User: The target is a tail terminator protein from an unclassified Caudoviricetes phage, possibly just one domain, and the binder is an antibody Fv.

Target: MVDKHITYSDIERDSLASAFSFVMDYVDEFEAPTIAIVGYRRYSSEDDLADDTGGELMFSVSVSGDVN

Starting Fv: VH: EVQLQQSGPDLVKPGASVKISCKTSGYTSTVYEMHWVKQSHGKSLEWIGGIFPEVGITSYNQKFKDKATMTVDKSSSTGYMELRSLTSEDSAVYYCTRIDPRSKSGDGFLYWGQGTLVTVSS VL: DIQMTQTTSSLSASLGDRVTITCSASQGIGNYLNWYQQKPDGTVKLLIYYASNLASGVPSRFSGSGSGTDYSLTISNLEPEDIATYYCQQSLVTPWTFGGGTKLEIK

Where does it sit?

Reply: The light chain meets the strand from K4 to D10, plus helical F22 and Y26. The heavy chain covers D10 to E12 and parts of the stretch from V38 to L49. H: and L: mark heavy and light residues, numbered sequentially along each chain; unprefixed residues are the target's. All structures and binding effects here are computed, and only experiments could confirm them.

User: The first round is H:V31F/H:R102E/L:L92I. H:V31 rests on Y40, H:R102 grazes R42 and Y43, and L:L92 nestles against Y8, F22 and Y26, its backbone bonded to S9. What happens?

Reply: Predicted affinity is lower. No reliable pose emerges, so the cause stays open.

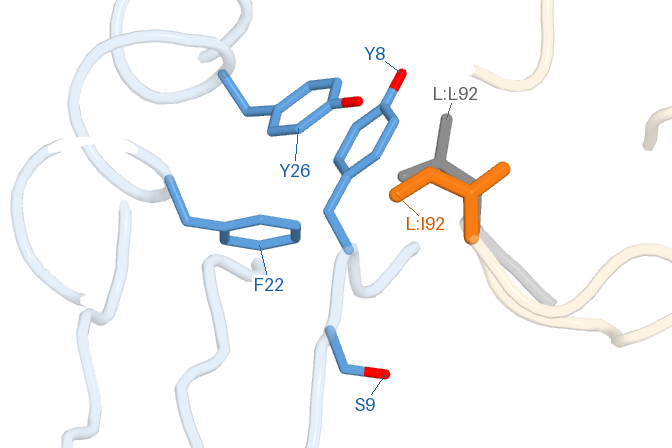
L:L92I near Y8, S9, F22 and Y26, with the old side chain gray, the new orange and the target blue. The close-ups each come from a single predicted structure, whose polar contacts are dashed; the text follows the consensus of the predictions, so the two can differ.

User: What about H:Y27A/H:D100N? H:Y27 brushes E46 and L49, and H:D100 brushes E12.

Reply: The calculation disfavors it, and the pose is uncertain. Such faint contacts hardly explain that; these residues might support their loops.

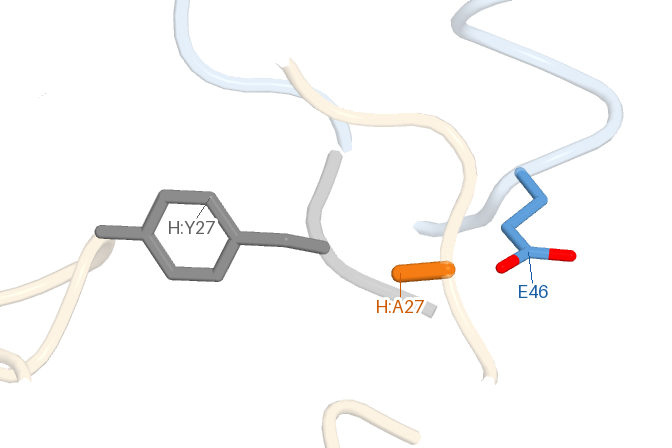
H:Y27A near E46, overlaid on the earlier pose.

User: And H:I99V/L:L92K? H:I99 leans on I11, and L:L92 on its three aromatics.

Reply: This is predicted to diminish binding sharply. The placement is unreliable, but a charge probably suits that aromatic patch poorly, and valine has less reach.

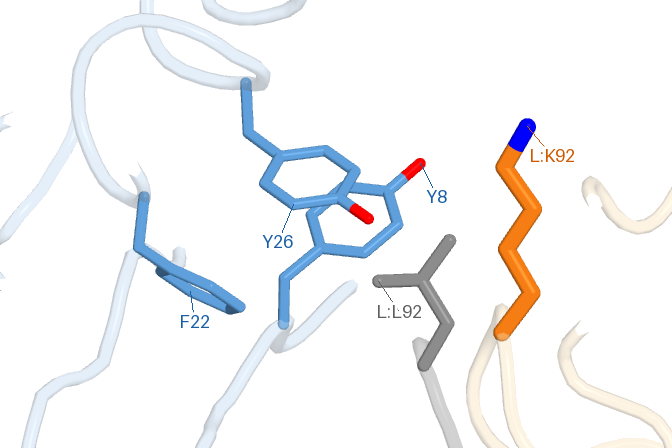
L:L92K with Y8, F22 and Y26.

User: H:S105Y/L:L92T changes that leucine again, plus a serine whose backbone bonds to E12.

Reply: It is far inferior by the score, without a dependable pose. Leucine's shape may matter, since isoleucine, lysine and threonine all appear in losing variants, though never alone.

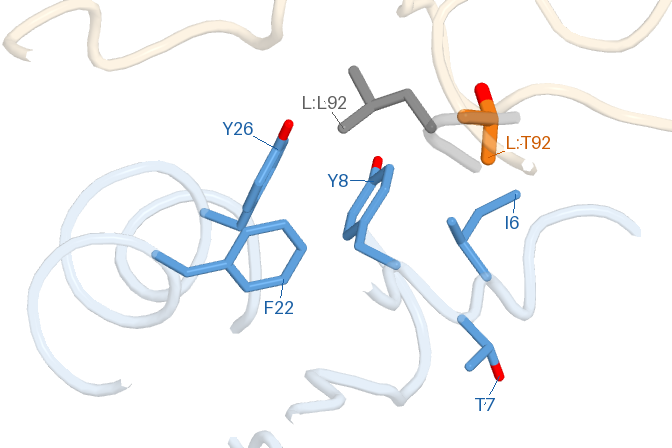
L:L92T with I6, T7, Y8, F22 and Y26.

User: How does H:K104V/L:V93L/L:T94P fare? H:K104 lies against the similarly charged R42, L:V93 touches I6 and Y8, and L:T94 hydrogen-bonds to T7's backbone.

Reply: It is predicted to be strongly deleterious, so the starting design remains the current lead. No pose is trustworthy, but proline lacks an amide hydrogen and could disrupt pairing with the target strand.

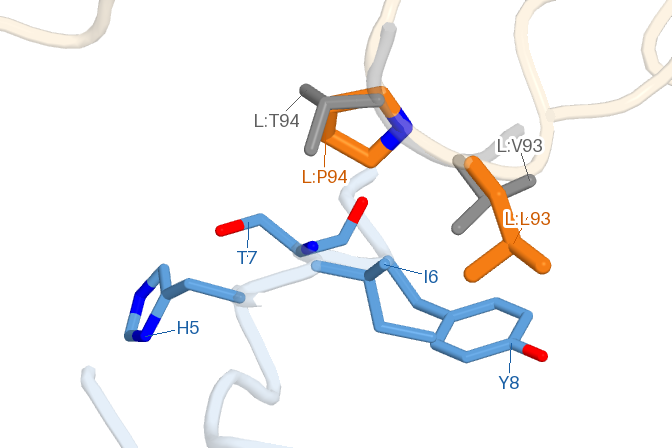
L:T94P/L:V93L beside H5, I6, T7 and Y8, overlaid on the earlier pose.

User: H:F109K replaces a residue with no stable target contact. What follows?

Reply: It is predicted to boost binding greatly and becomes the current lead. The lysine forms a salt bridge with E12. The pose shifts, with H:I99 leaving I11 and H:S105 and H:G106 losing their backbone bonds to E12. Pairing that acid with a positive charge probably outweighs those losses.

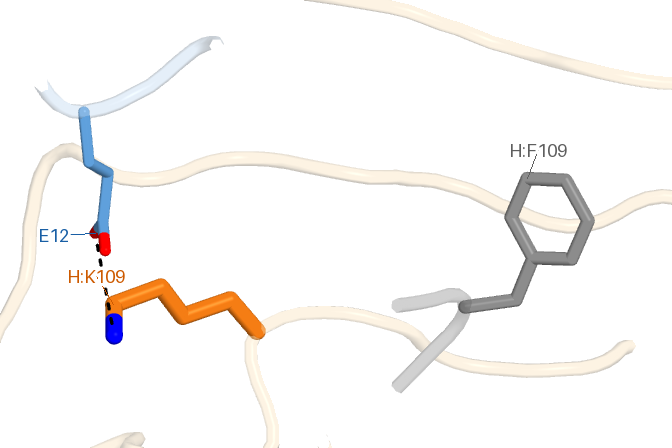
H:F109K and E12, with the old binder overlaid on the new pose.

User: Next is H:P101L/H:S105D. H:P101 now touches I11 and Y40, while H:S105 has no regular partner.

Reply: The pair is predicted to be neutral and is not kept. Leucine holds the same partners and aspartate finds none. New contacts of H:Y27 with L49 and H:F52 with V38 bring no net gain.

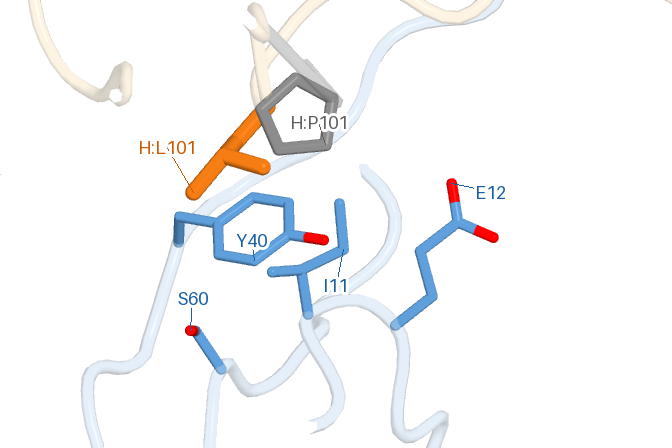
H:P101L with I11, E12, Y40 and S60.

User: What of H:K109N/L:T94N, changing the residues that bridge to E12 and bond to T7?

Reply: Predicted affinity is much lower, and the pose is unresolved. Uncharged asparagine cannot form the salt bridge, a plausible cause, though L:T94N may contribute.

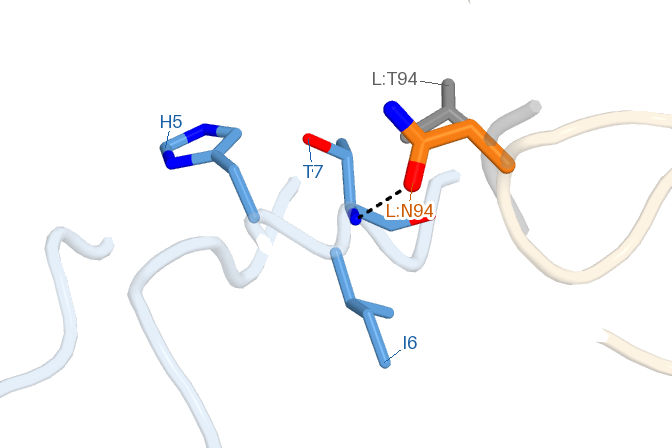
L:T94N beside H5, I6 and T7.

User: And H:K104R/L:Y32D/L:S91K? H:K104 now bridges to E56 and pairs backbones with Y43. L:Y32 hydrogen-bonds to D10 and R13 and lies against D10 and F22; L:S91 grazes S9.

Reply: The calculation strongly disfavors it. Arginine keeps the E56 bridge but sits near positive R42, and both new light-chain residues merely brush S9. Losing the ring's packing and placing an acid near D10 could both hurt.

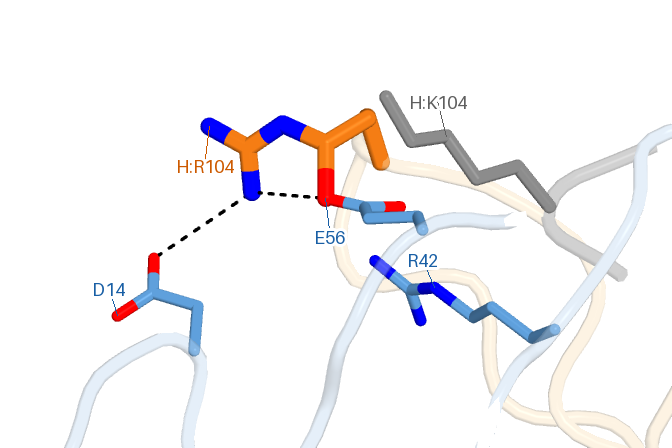
H:K104R with D14, R42 and E56, the old binder overlaid on the new pose.

User: H:P101F/L:Y32S/L:V93A alters the same tyrosine, the proline on I11 and Y40, and the valine on I6 and Y8. The result?

Reply: By the score, it is far inferior. The pose moves: phenylalanine lands on V38 and S60, serine only skims S9 and D10, and alanine retains just Y8. L:L92 loses Y8 and Y26. New contacts with T34, L49 and D10 apparently cannot offset the thinner light-chain packing.

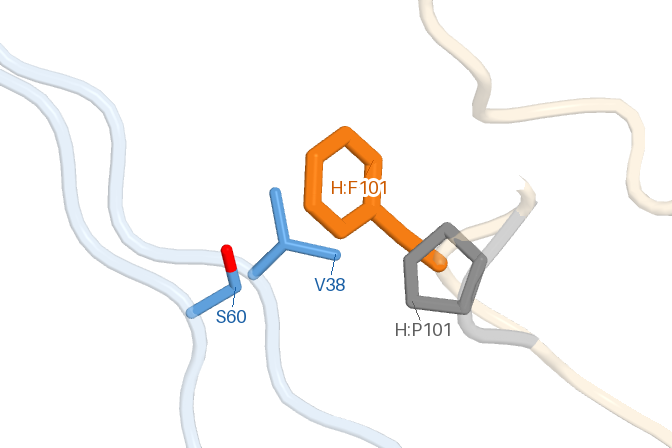
H:P101F with V38 and S60, the old binder overlaid on the new pose.

User: Consider H:P101L/H:S103R/L:S91D. Besides that proline, it replaces H:S103, which brushes R42 and Y43, and L:S91, which brushes S9.

Reply: Predicted affinity is higher, making this the current lead. Arginine bridges to E46 and lies against L49, which H:Y27 also gains. Leucine and aspartate keep their predecessors' contacts, so arginine is the likeliest contributor, though it is not isolated here.

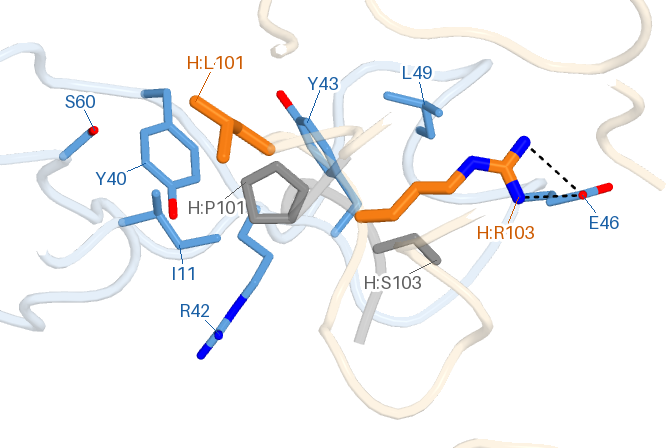
H:P101L/H:S103R among I11, Y40, R42, Y43, E46, L49 and S60.

User: What does H:R103Y/L:V93W do? These residues contact E46 and L49, and I6 and Y8, respectively.

Reply: It is predicted to diminish binding severely, with no credible pose. Tyrosine gives up the charge, and tryptophan may crowd the strand.

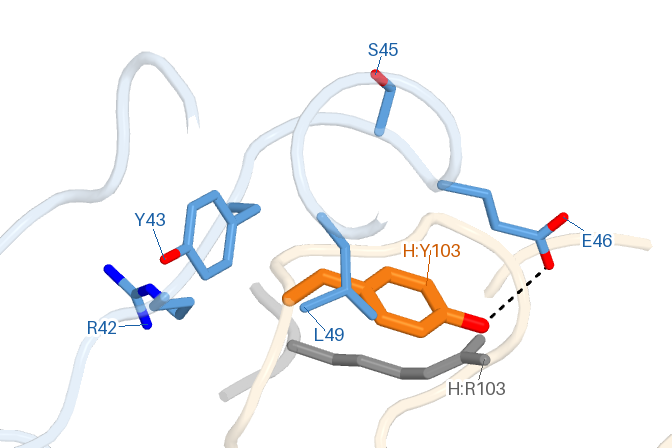
H:R103Y near R42, Y43, S45, E46 and L49.

User: And H:R103S alone, reverting the residue that meets E46 and L49?

Reply: The reversion is predicted to be deleterious. Serine again only grazes R42 and Y43. This isolates arginine's contribution, probably through charge and reach, and the current lead keeps it.

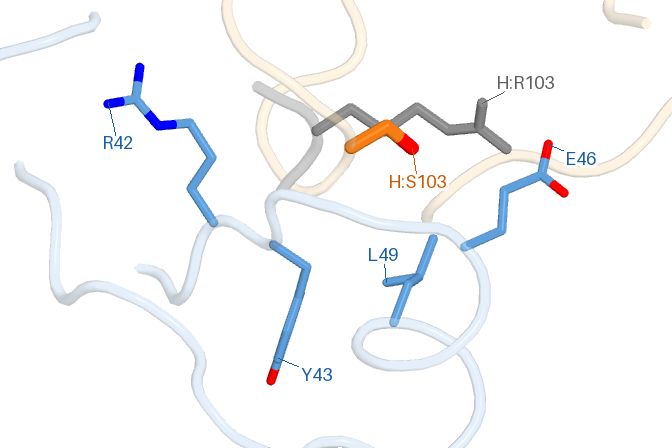
H:R103S near R42, Y43, E46 and L49.

User: Now H:E33Q/H:K104I. H:E33 skims I11 and S60; H:K104 lies against R42 and S44 and pairs backbones with Y43.

Reply: The calculation favors the pair, which becomes the current lead. Glutamine's contacts are unchanged, while isoleucine settles on S45, E46 and L49. H:R103 swaps its E46 bridge for E12 and lies against R42 despite their like charges, and H:R102 loses a backbone bond to Y43. Nonpolar packing may help, but neither mutation is tested alone.

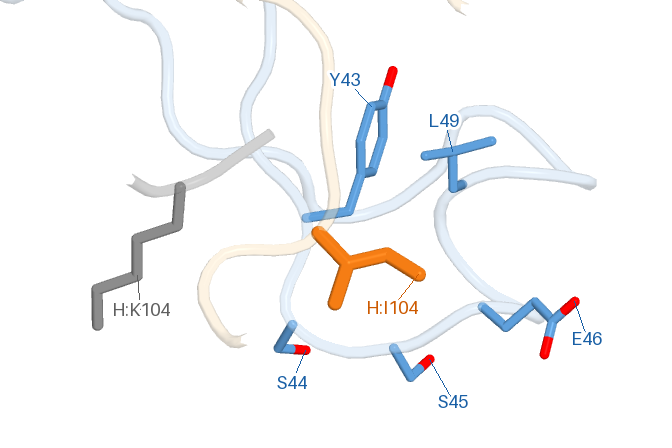
H:K104I with Y43, S44, S45, E46 and L49, the old binder overlaid on the new pose.

User: What about H:R102L/H:I104D? H:R102 rests on Y43 and L49 and bonds to L49's backbone; H:I104 covers S45, E46 and L49.

Reply: Predicted affinity falls steeply. Leucine just grazes Y40, R41 and Y43, aspartate bridges to R42, and H:R103 returns from E12 to E46. The new bridge seemingly cannot replace the packing around L49.

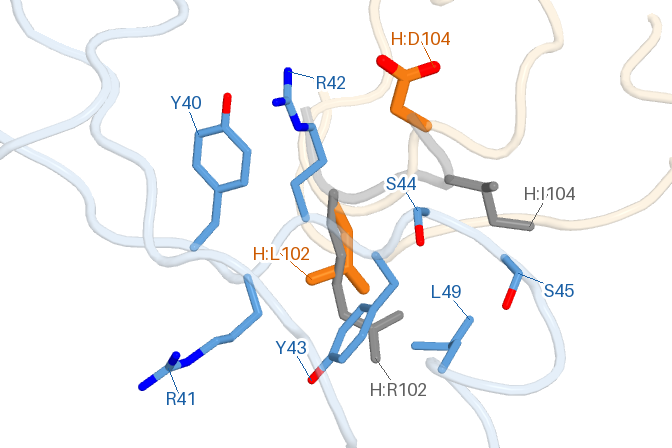
H:I104D/H:R102L among Y40, R41, R42, Y43, S44, S45 and L49.

User: L:Y32F removes the hydroxyl from the tyrosine that bonds to D10 and R13 and touches F22. Does it matter?

Reply: It is predicted to be neutral, and tyrosine stays. Phenylalanine loses both hydrogen bonds but still lies against D10 and F22, suggesting that the ring matters more than the hydroxyl.

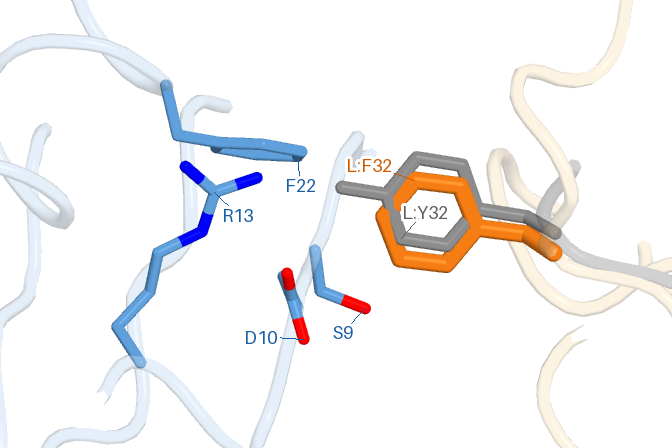
L:Y32F with S9, D10, R13 and F22.

User: And H:S105P? That serine now touches R42 and pairs backbones with Y43.

Reply: It is inferior by the score. Proline touches only S44, and H:R103 loses its packing on R42, although H:R102 gains a hydrogen bond to Y43. Proline's missing amide hydrogen and rigidity probably disturb the backbone pairing.

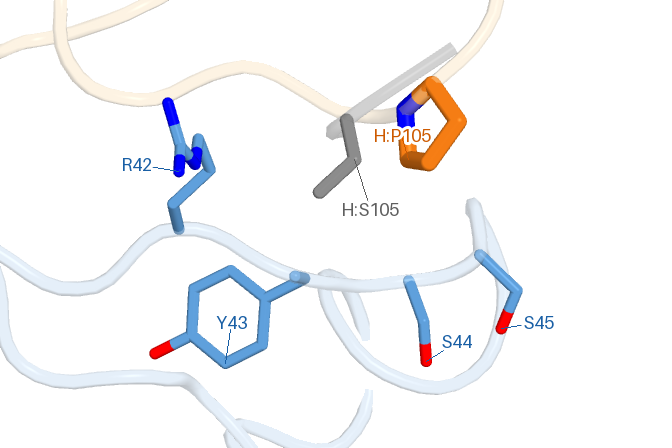
H:S105P with R42, Y43, S44 and S45.

User: Which design is best overall?

Reply: The one carrying H:E33Q/H:P101L/H:S103R/H:K104I/H:F109K/L:S91D. Its predicted affinity is far higher than the starting design's, and its modelled interface is confident.

Final Fv: VH: EVQLQQSGPDLVKPGASVKISCKTSGYTSTVYQMHWVKQSHGKSLEWIGGIFPEVGITSYNQKFKDKATMTVDKSSSTGYMELRSLTSEDSAVYYCTRIDLRRISGDGKLYWGQGTLVTVSS VL: DIQMTQTTSSLSASLGDRVTITCSASQGIGNYLNWYQQKPDGTVKLLIYYASNLASGVPSRFSGSGSGTDYSLTISNLEPEDIATYYCQQDLVTPWTFGGGTKLEIK

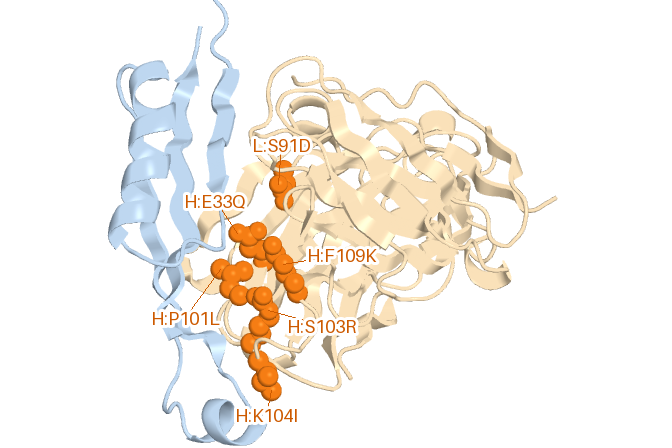
The final complex, with the target pale blue, the binder pale orange and changed side chains as orange spheres.

User: So what does this target want?

Reply: The predictions favor positive side chains that reach its acids: H:K109 at E12, and H:R103 at E12 or E46. These have the clearest support from single mutations. They also favor packing around L49 by H:I104, H:R102 and H:Y27, with H:S105 free to pair backbones with Y43. Nonpolar H:V31 and H:L101 cover Y40, and H:F52 and H:V55 cover V38.

On the light chain, they favor an aromatic ring at L:32 against D10 and F22, leucine at L:92 among Y8, F22 and Y26, and compact L:V93 and L:T94 along the strand, with L:D1 bridging to K4.

They disfavor proline at H:105 and serine at H:103. With less certainty, because the mutations come in groups, they also disfavor replacing L:L92, proline at L:94, small polar residues at L:32, and aspartate at H:104.